# Walking through nanobody mutants against the RelE toxin

Target: addiction module toxin RelE, from bacteria
Target sequence: MQTVVETPTYLSAAEKLFSEEERADIVLTVAADPEYGEVMKGTGGFRKFRVARGGKGKSGGARVIYIQRDNTVPVFLIAVFPKNEKENLTKAERNALKKRADTIFENYRRR
Starting nanobody sequence: QVQLQESGGGLVQAGGSLRLSCAASGNTSSLRVMGWYRQAPGKEREFVAAISRDGRTAYADSVKGRFTISRDNAKNTVYLQMNSLKPEDTAVYYCASLASGYWGQGTQVTVSS

Computed backbone of the complex, before any changes:
């Protein structure tokens, strides 16, 4: 069963970067097409895509990272970064994302 | 705490129409993106449509042009207008609060040929 869940860490970052309307558009995009984002190789199911940030002067896009594993759990929005950050994560950062995702899925399955 | 309750399901002939409603109660100020999913027997639950608080929408390709999602924020209610129904639309339809993960109990829609 698939819906979209904003993790607390993601939501905290997204609230600083986006309006409520922009955050809703991210949820709509992923809900309508869970495979929208580009697969991040070597991460075990993470995907990324860019989102434009409206309204505040300069083009301030951001990159959303989410994980899709299977249809028995939600798609989880994991992280979001401003455009001027690195396009690809280091191996250590990717390993940290995997650990965060495993924790999130275990907490979800426990309930 | 949020509770979602669907209504409006039933039996209809192919080509017909139904309107589903989803009433939300409880702490509804947290409900930003609402939507509909469906599950046919022996199949996985699939996305149908979603709507943001300010009226932005998304639809599955299989229902575009036939289904319309809308919401009345004053009534905390989300609607799914289903036109030109096909037997393939037969499923249990679930209302959901997407970002927060609440689900309704589902309402059966059966489209006869």
């Amino acid at each position: 069963m698939q819906t979209v869940v904003e993790t607390p860490t993601y939501l905290s970052a997204a609230e600083k970067l986006f309006s409520e309307e922009e955050r809703a558009d991210i949820v709509l995009t992923v809900a309508a097409d869970p495979e929208y984002g580009e697969v991040m190789k070597g991460t075990g199911g993470f995907r990324k895509f860019r989102v434009a940030r409206g309204g505040k002067g300069k083009s301030g896009g951001a990159r959303v990272i989410y994980i899709q594993r299977d249809n028995t759990v939600p798609v989880f929005l994991i992280a979001v970064f401003p455009k001027n950050e690195k396009e690809n994560l280091t191996k250590a950062e990717r390993n940290a994302l995997k650990k965060r995702a495993d924790t999130i899925f275990e907490n979800y399955r426990r309930r | 705490q949020v509770q979602l309750q669907e209504s409006g399901g039933g039996l209809v002939q192919a080509g017909g129409s139904l309107r589903l409603s989803c009433a939300a109660s409880g702490n509804t100020s947290s409900l930003r993106v609402m939507g509909w999913y469906r599950q046919a027997p022996g199949k996985e639950r699939e996305f149908v449509a979603a709507i943001s608080r300010d009226g932005r929408t998304a639809y599955a390709d299989s229902v575009k042009g036939r289904f319309t999602i809308s919401r009345d924020n004053a009534k905390n209610t989300v609607y799914l207008q289903m036109n030109s129904l096909k037997p393939e639309d037969t499923a249990v339809y679930y209302c959901a609060s997407l970002a927060s993960g609440y689900w309704g109990q589902g309402t059966q829609v059966t489209v006869s040929s």

The structures here are computed models, and each outcome reflects a predicted interface score, not a measured affinity. Residues are numbered sequentially along each chain.

1. The first mutant has serine in place of Asp54, in CDR2 of the starting nanobody. It outperforms the starting design in silico and becomes the best design so far. Asp54 lies against the target's Glu21, a helix residue that is also negatively charged, so the two side chains should repel each other. Ser54 stays beside Glu21 but makes a hydrogen bond to it. Removing a like charge while keeping a polar partner is a likely reason for the gain. One contact is lost elsewhere: binder Tyr37 no longer hydrogen-bonds to the backbone of target Gln2.

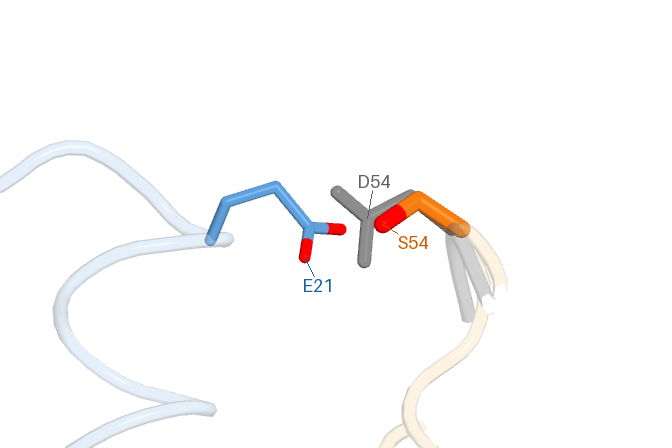
Serine in place of Asp54, with the old side chain in gray, the new one in orange and target residue Glu21 in blue. Here and below, any dashes link polar atoms that lie close in one sampled model; the text counts only contacts that most of the models share.

2. The next mutant carries two replacements: tyrosine in place of Arg32, in CDR1, and leucine in place of Ser54, in CDR2. The modelled interaction gets stronger, and both changes are carried forward. Arg32 forms salt bridges with target Glu6 and Glu20 but also sits close to Arg23, which has the same charge. Tyr32 gives up the salt bridges, hydrogen-bonds to Glu6 and Arg23, and packs on Glu20, Arg23 and Ala24. At position 54, the serine side chain's hydrogen bond to Glu21 is replaced by one from the leucine's backbone, and the leucine still packs on Glu21. Relief of the clash of charges at Arg23 may contribute, but the two replacements are not separated here, so neither can take the credit.

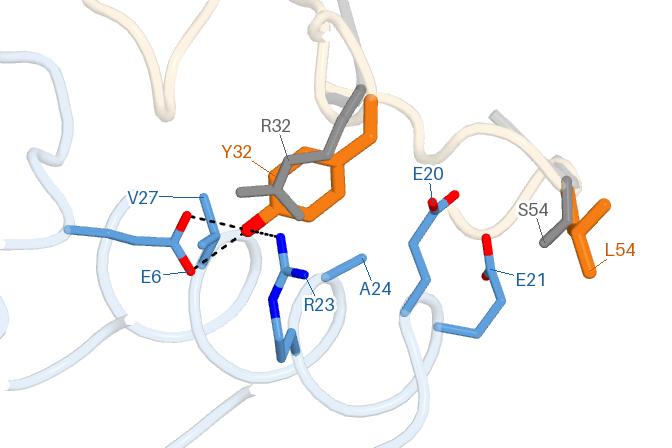
Tyrosine in place of Arg32 and leucine in place of Ser54, with target residues Glu6, Glu20, Glu21, Arg23, Ala24 and Val27.

3. This mutant puts isoleucine in place of Arg56, in CDR2. It scores far below the best design so far, which therefore keeps its arginine. Arg56 forms a salt bridge with target Asp25. Isoleucine has no charge to offer and packs instead on Glu21 and Leu28. Nearby, Ser52 and the backbone of Leu54 both lose their hydrogen bonds to Glu21. The likely reason for the large drop is that a greasy side chain cannot replace a positive charge beside these acidic residues.

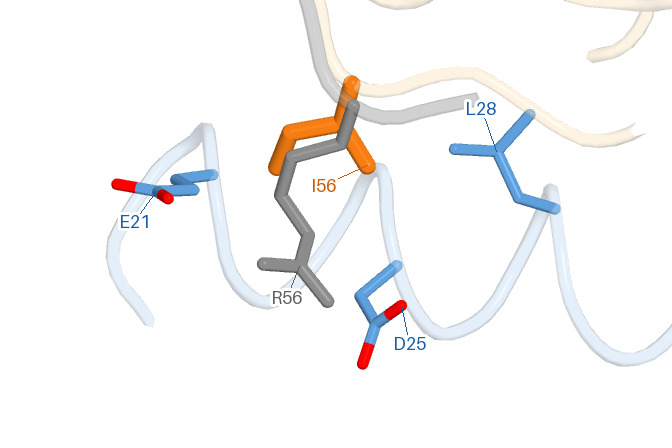
Isoleucine in place of Arg56, with target residues Glu21, Asp25 and Leu28.

4. Two replacements in CDR3 come together here: glycine in place of Ala96 and glutamine in place of Leu98. The mutant is expected to reduce affinity by a wide margin, and the best design so far is unchanged. Ala96 has no steady contact with the target, whereas Leu98 packs on target Val27. The model of this mutant does not settle on a reliable placement against the target, so its new contacts cannot be read. Glutamine is more polar than leucine and would suit a greasy neighbor such as Val27 less well, but glycine's effect cannot be separated from it.

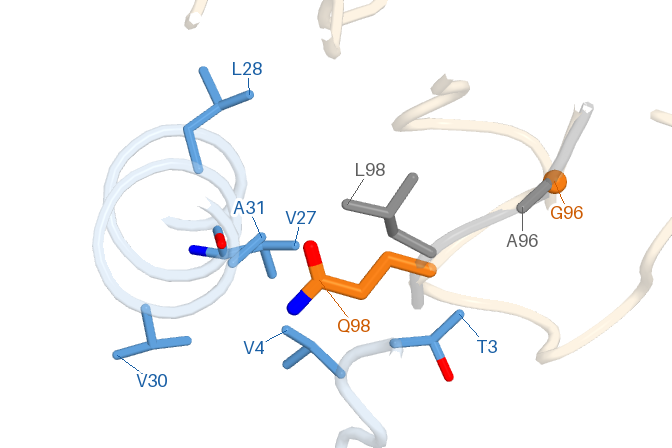
Glycine in place of Ala96 and glutamine in place of Leu98, laid onto the earlier design's pose, with target residues Thr3, Val4, Val27, Leu28, Val30 and Ala31.

5. Phenylalanine in place of Tyr32, in CDR1, is the only change in this mutant. Its score is about level with that of the best design so far, which stays as it was, with tyrosine. The replacement removes just the hydroxyl group, and with it the hydrogen bonds to target Glu6 and Arg23. The ring still packs on Glu20, Arg23 and Ala24. Elsewhere, the backbone of Ala99 gains a hydrogen bond with the backbone of Val4. The near tie suggests that the aromatic packing matters more here than the hydroxyl.

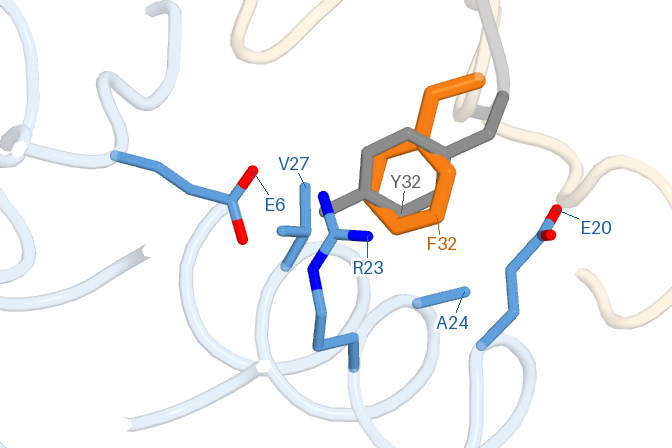
Phenylalanine in place of Tyr32, with target residues Glu6, Glu20, Arg23, Ala24 and Val27.

6. This mutant has proline in place of Ser52, in CDR2. It underperforms the best design so far in silico, so the serine stays. Ser52 hydrogen-bonds to target Glu21, which proline's side chain cannot do; Pro52 packs on Leu28 instead. The backbone of Leu54 also loses its hydrogen bond to Glu21, and Val33 no longer packs on Leu28. Arg56 picks up new contacts with Leu28 and Thr29, but they do not make up the difference. Losing polar contact with Glu21 is the most likely cause.

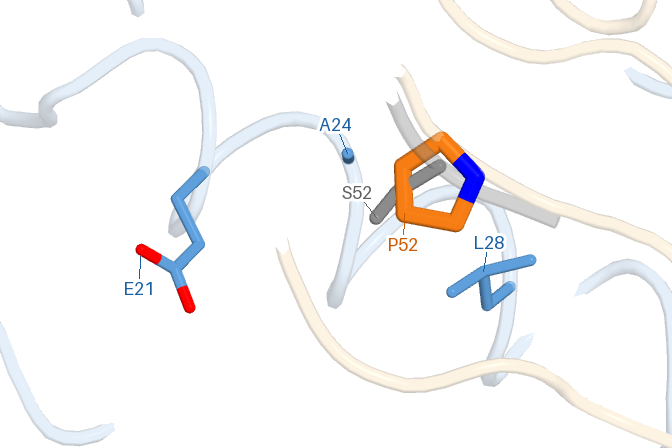
Proline in place of Ser52, with target residues Glu21, Ala24 and Leu28.

7. Here valine stands in place of Ala50, in CDR2. The modelled interaction gets weaker, and the best design so far keeps its alanine. Ala50 makes only marginal contact with target Leu28, while the larger Val50 packs on it properly. In exchange, the neighboring Ala58 loses its own packing on Leu28. Glu44 gains packing on Asn71. These contacts alone do not explain the lower score: one greasy contact has roughly been traded for another.

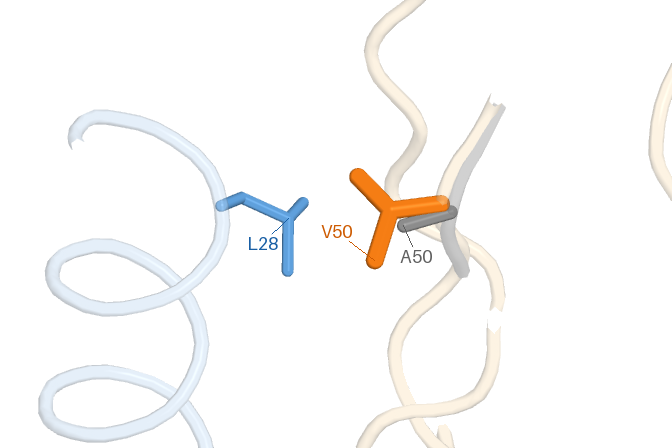
Valine in place of Ala50, with target residue Leu28.

8. Histidine in place of Tyr32 returns to CDR1. This mutant scores below the best design so far, which again keeps Tyr32. The tyrosine hydrogen-bonds to target Glu6 and Arg23 and packs on Glu20, Arg23 and Ala24; of all this, His32 keeps only the packing on Glu20. Phenylalanine also lacks those hydrogen bonds, yet it held its score. The difference may therefore lie in the lost packing, since histidine's ring is smaller and more polar than phenylalanine's.

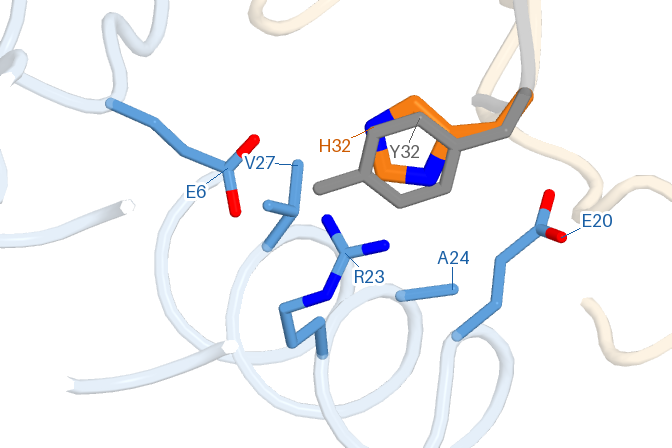
Histidine in place of Tyr32, with target residues Glu6, Glu20, Arg23, Ala24 and Val27.

9. Two CDR2 replacements are combined in this mutant: histidine in place of Arg56 and isoleucine in place of Ala58. Together they are expected to reduce affinity, and neither is kept. Arg56's salt bridge with target Asp25 becomes a hydrogen bond from His56, which also packs on Glu21. Ile58 still packs on Leu28, as Ala58 does, and reaches Ala32 as well. The backbone of Leu54 loses its hydrogen bond to Glu21. Exchanging arginine's full charge for a weaker polar contact is a plausible cause, though the larger side chain at position 58 may share the blame.

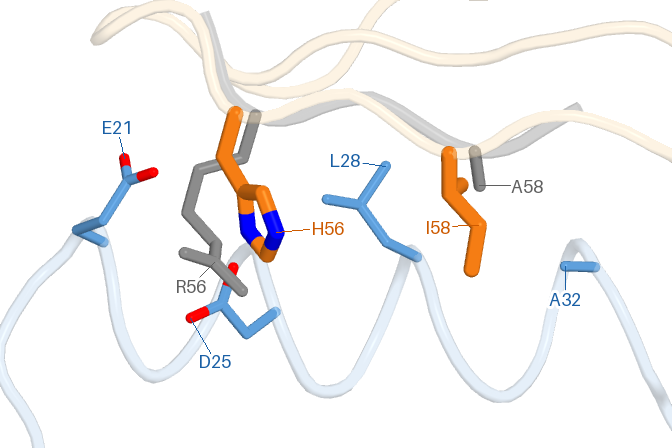
Histidine in place of Arg56 and isoleucine in place of Ala58, with target residues Glu21, Asp25, Leu28 and Ala32.

10. This mutant pairs isoleucine in place of Val33, in CDR1, with lysine in place of Ser52, in CDR2. It falls far below the best design so far, which does not change. Ile33 packs on the same target residues as Val33: Ala24, Val27 and Leu28. Lys52 trades serine's hydrogen bond to Glu21 for salt bridges with Glu21 and Asp25, and also packs on Ala24. On paper that looks favorable. However, Phe47 loses its packing on Ala31 and Ala32, and Tyr32 its hydrogen bond to Arg23. The contacts at the two changed positions do not account for so large a drop, and the pair leaves open which replacement is responsible.

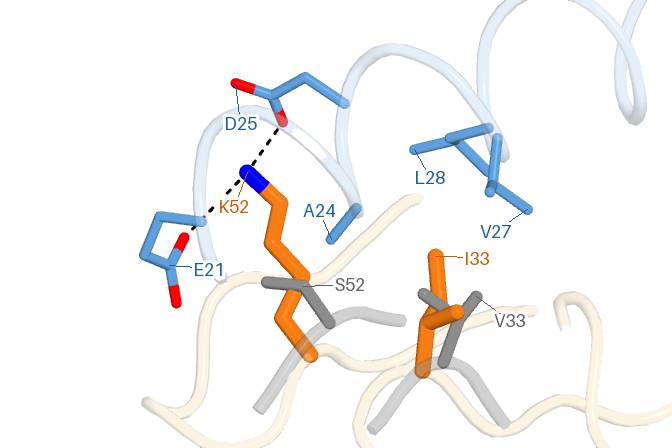
Isoleucine in place of Val33 and lysine in place of Ser52, with target residues Glu21, Ala24, Asp25, Val27 and Leu28.

11. Aspartate in place of Val33, in CDR1, is joined here by leucine in place of Arg53, in CDR2. The modelled interaction becomes much weaker, and the best design so far stands. Val33 packs on target Ala24, Val27 and Leu28, while Arg53 packs on Glu20 and forms a salt bridge with it. No dependable placement emerges for the mutant, so its contacts cannot be described. The chemistry is unfavorable on both counts, with a charge facing a greasy patch and a greasy side chain facing an acid, but the shares cannot be divided.

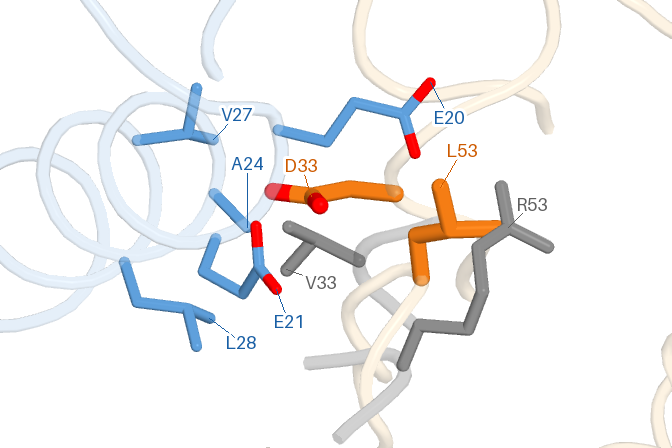
Aspartate in place of Val33 and leucine in place of Arg53, with target residues Glu20, Glu21, Ala24, Val27 and Leu28.

12. Threonine in place of Ala99, in CDR3, is the single change in this mutant. It is expected to enhance affinity and becomes the best design so far. Ala99 makes only light contact with target Val4 and Glu6. Thr99 packs on Val4 and Val27, and its backbone hydrogen-bonds to Gln2. Around it, the backbone of Leu98 pairs with that of Thr3, though Leu98 gives up its packing on Val27. Tyr37 now hydrogen-bonds to Thr3, and Trp103 to the backbone of Met1. The gain may come from threonine's larger side chain filling space that alanine leaves open.

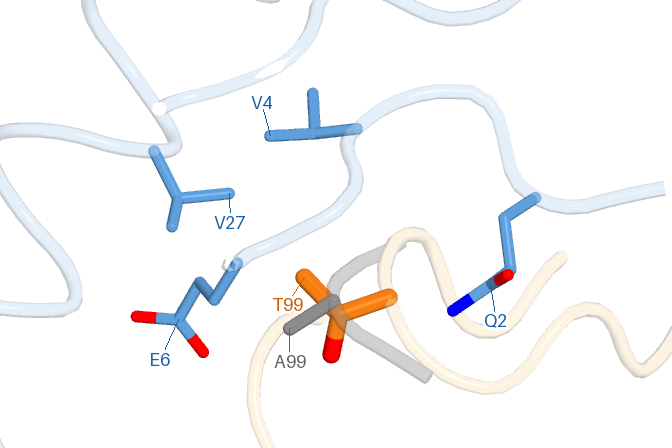
Threonine in place of Ala99, with target residues Gln2, Val4, Glu6 and Val27.

13. Built on the design with Thr99, this mutant has serine in place of Ala58, in CDR2, and phenylalanine in place of Leu98, in CDR3. It scores far below the best design so far, and both replacements are dropped. Ser58 keeps the packing on target Leu28 and adds a hydrogen bond to that residue's backbone. Leu98 pairs backbone to backbone with Thr3 and Val4; Phe98 loses this pairing and packs on Ala31. Thr99 also loses its packing on Val4. The bulky ring may disturb CDR3, but the serine was not tested alone.

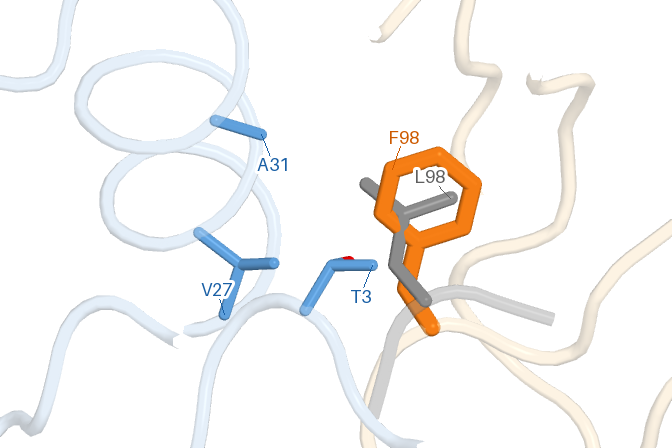
Phenylalanine in place of Leu98, with target residues Thr3, Val27 and Ala31.

14. Threonine in place of Ser52 and isoleucine in place of Arg56, both in CDR2, make up this mutant. It underperforms the best design so far by a large margin in silico, so neither is adopted. Ser52 hydrogen-bonds to target Glu21. Arg56 now forms salt bridges with both Glu21 and Asp25, and hydrogen-bonds to the backbone of Glu21. The mutant's own placement is too uncertain to read. Losing arginine's charge is a likely contributor, in keeping with the large drop when isoleucine stood alone at position 56; threonine's share is unknown.

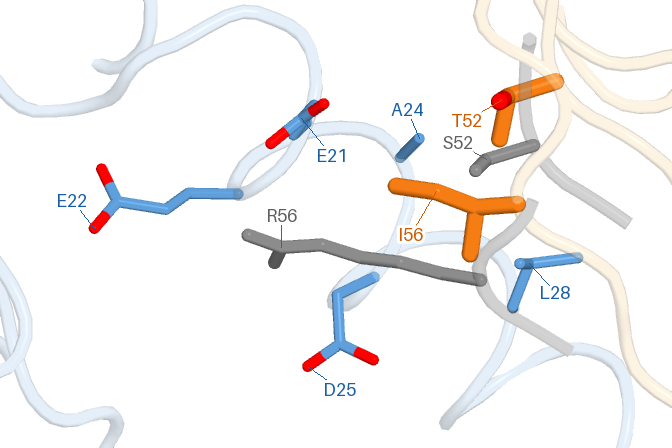
Threonine in place of Ser52 and isoleucine in place of Arg56, with target residues Glu21, Glu22, Ala24, Asp25 and Leu28.

15. Proline in place of Ser52, in CDR2, returns alongside asparagine in place of Ser100, in CDR3. The mutant is expected to reduce affinity sharply, and the best design so far is retained. Pro52 again loses the hydrogen bond to target Glu21, packing on Ala24 and Leu28 instead, and the backbone of Arg53 loses its hydrogen bond to Glu21 too. Ser100 only grazes Gln2, and Asn100 has no lasting contact. The loss of polar contacts at Glu21 fits the earlier proline result, but asparagine's part remains unresolved.

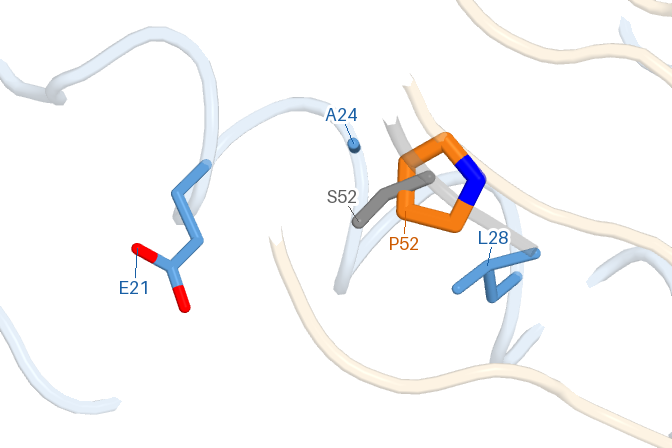
Proline in place of Ser52, with target residues Glu21, Ala24 and Leu28.

16. In CDR1, this mutant combines phenylalanine in place of Tyr32 with methionine in place of Val33. The modelled interaction gets weaker, and the best design so far keeps both original residues. Tyr32 now hydrogen-bonds to target Arg23 and to the backbone of Ala24; Phe32 loses these but packs on Glu20, Arg23 and Ala24. Met33 touches the same residues as Val33. Across in CDR2, Ser52 and the backbone of Arg53 lose their hydrogen bonds to Glu21. Phenylalanine alone was neutral in an earlier background, so methionine is the more likely source of the loss, though this is not proven.

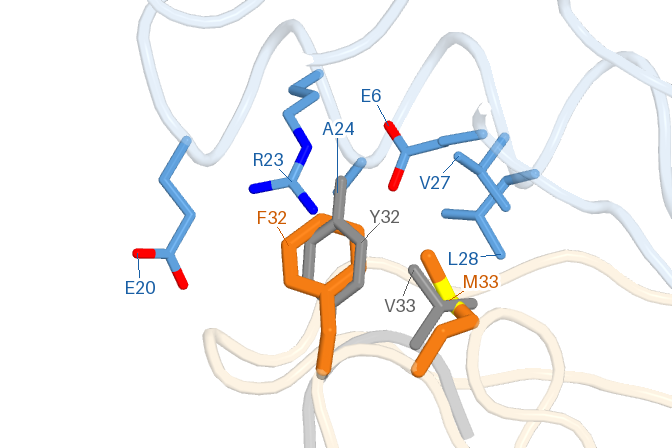
Phenylalanine in place of Tyr32 and methionine in place of Val33, with target residues Glu6, Glu20, Arg23, Ala24, Val27 and Leu28.

17. This mutant places tyrosine in place of Leu98, in CDR3. It scores far below the best design so far, which keeps its leucine. Tyr98 packs on target Ala31, but the backbone pairing that Leu98 makes with Thr3 and Val4 disappears. Tyr37 loses its hydrogen bond to Thr3, and Arg56 its hydrogen bond to the backbone of Glu21. New packing on Met1 by Tyr37, Arg45 and Trp103 does not compensate. A large aromatic side chain is probably too bulky for this position.

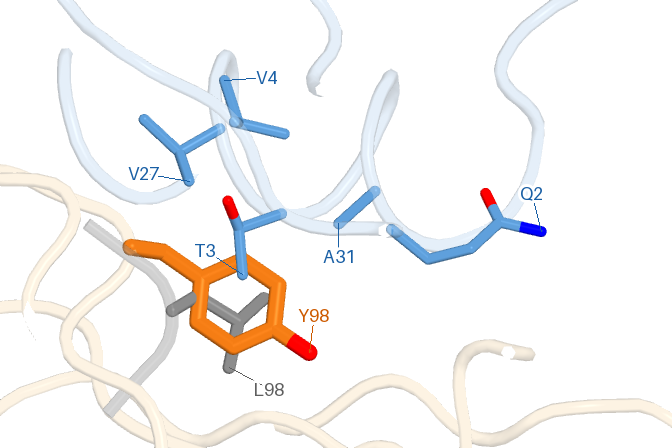
Tyrosine in place of Leu98, with target residues Gln2, Thr3, Val4, Val27 and Ala31.

The best design overall is the one with threonine at position 99. It differs from the starting nanobody by Tyr32, Leu54 and Thr99, and its predicted score is far above the starting one.

Final nanobody sequence: QVQLQESGGGLVQAGGSLRLSCAASGNTSSLYVMGWYRQAPGKEREFVAAISRLGRTAYADSVKGRFTISRDNAKNTVYLQMNSLKPEDTAVYYCASLTSGYWGQGTQVTVSS

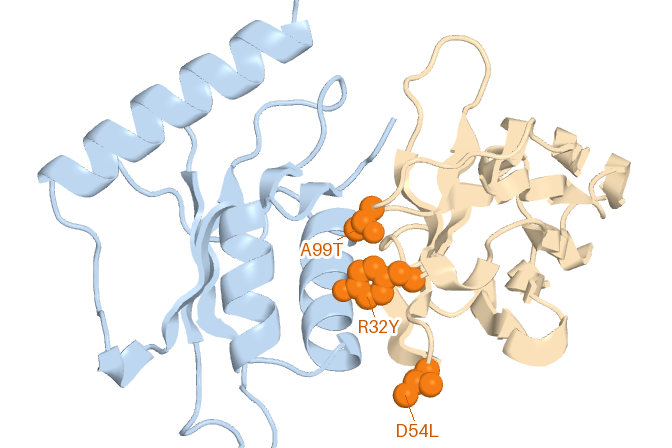
The whole final complex, with the target in pale blue, the nanobody in pale orange and the side chains that differ from the start as orange spheres.

What does this target want from a binder? The predictions favor matching the acidic face of its helix with positive charge. Arg56 faces Glu21 and Asp25, and isoleucine there is costly even on its own; histidine, tried only with a second change, also scores lower. Arg53 pairs with Glu20 and is best kept, although its only replacement came with another. At position 54, a negative charge beside Glu21 is best avoided: serine improves on aspartate, and leucine is accepted alongside Tyr32.

Position 52 favors a small polar side chain that can hydrogen-bond to Glu21. Proline is worse there, and lysine and threonine appear only in losing pairs. Position 32 favors an aromatic ring packed along the helix; tyrosine and phenylalanine score alike, while histidine falls short.

The greasy part of the helix, around Ala24, Val27 and Leu28, suits Val33. Isoleucine, methionine and aspartate all accompany weaker predictions, though never alone. Alanine is preferred to valine at position 50, and is the safer choice at position 58, where the evidence comes only from pairs.

In CDR3, the predictions favor leucine at position 98, where its backbone can pair with the target's Thr3 and Val4. Tyrosine is strongly unfavorable, and phenylalanine and glutamine both appear in poor pairs. Next to it, threonine at position 99 outscores alanine. In short, the predictions favor positive charge toward the acids, modest greasy side chains toward the helix's greasy patch, and no added bulk at positions 50 and 98.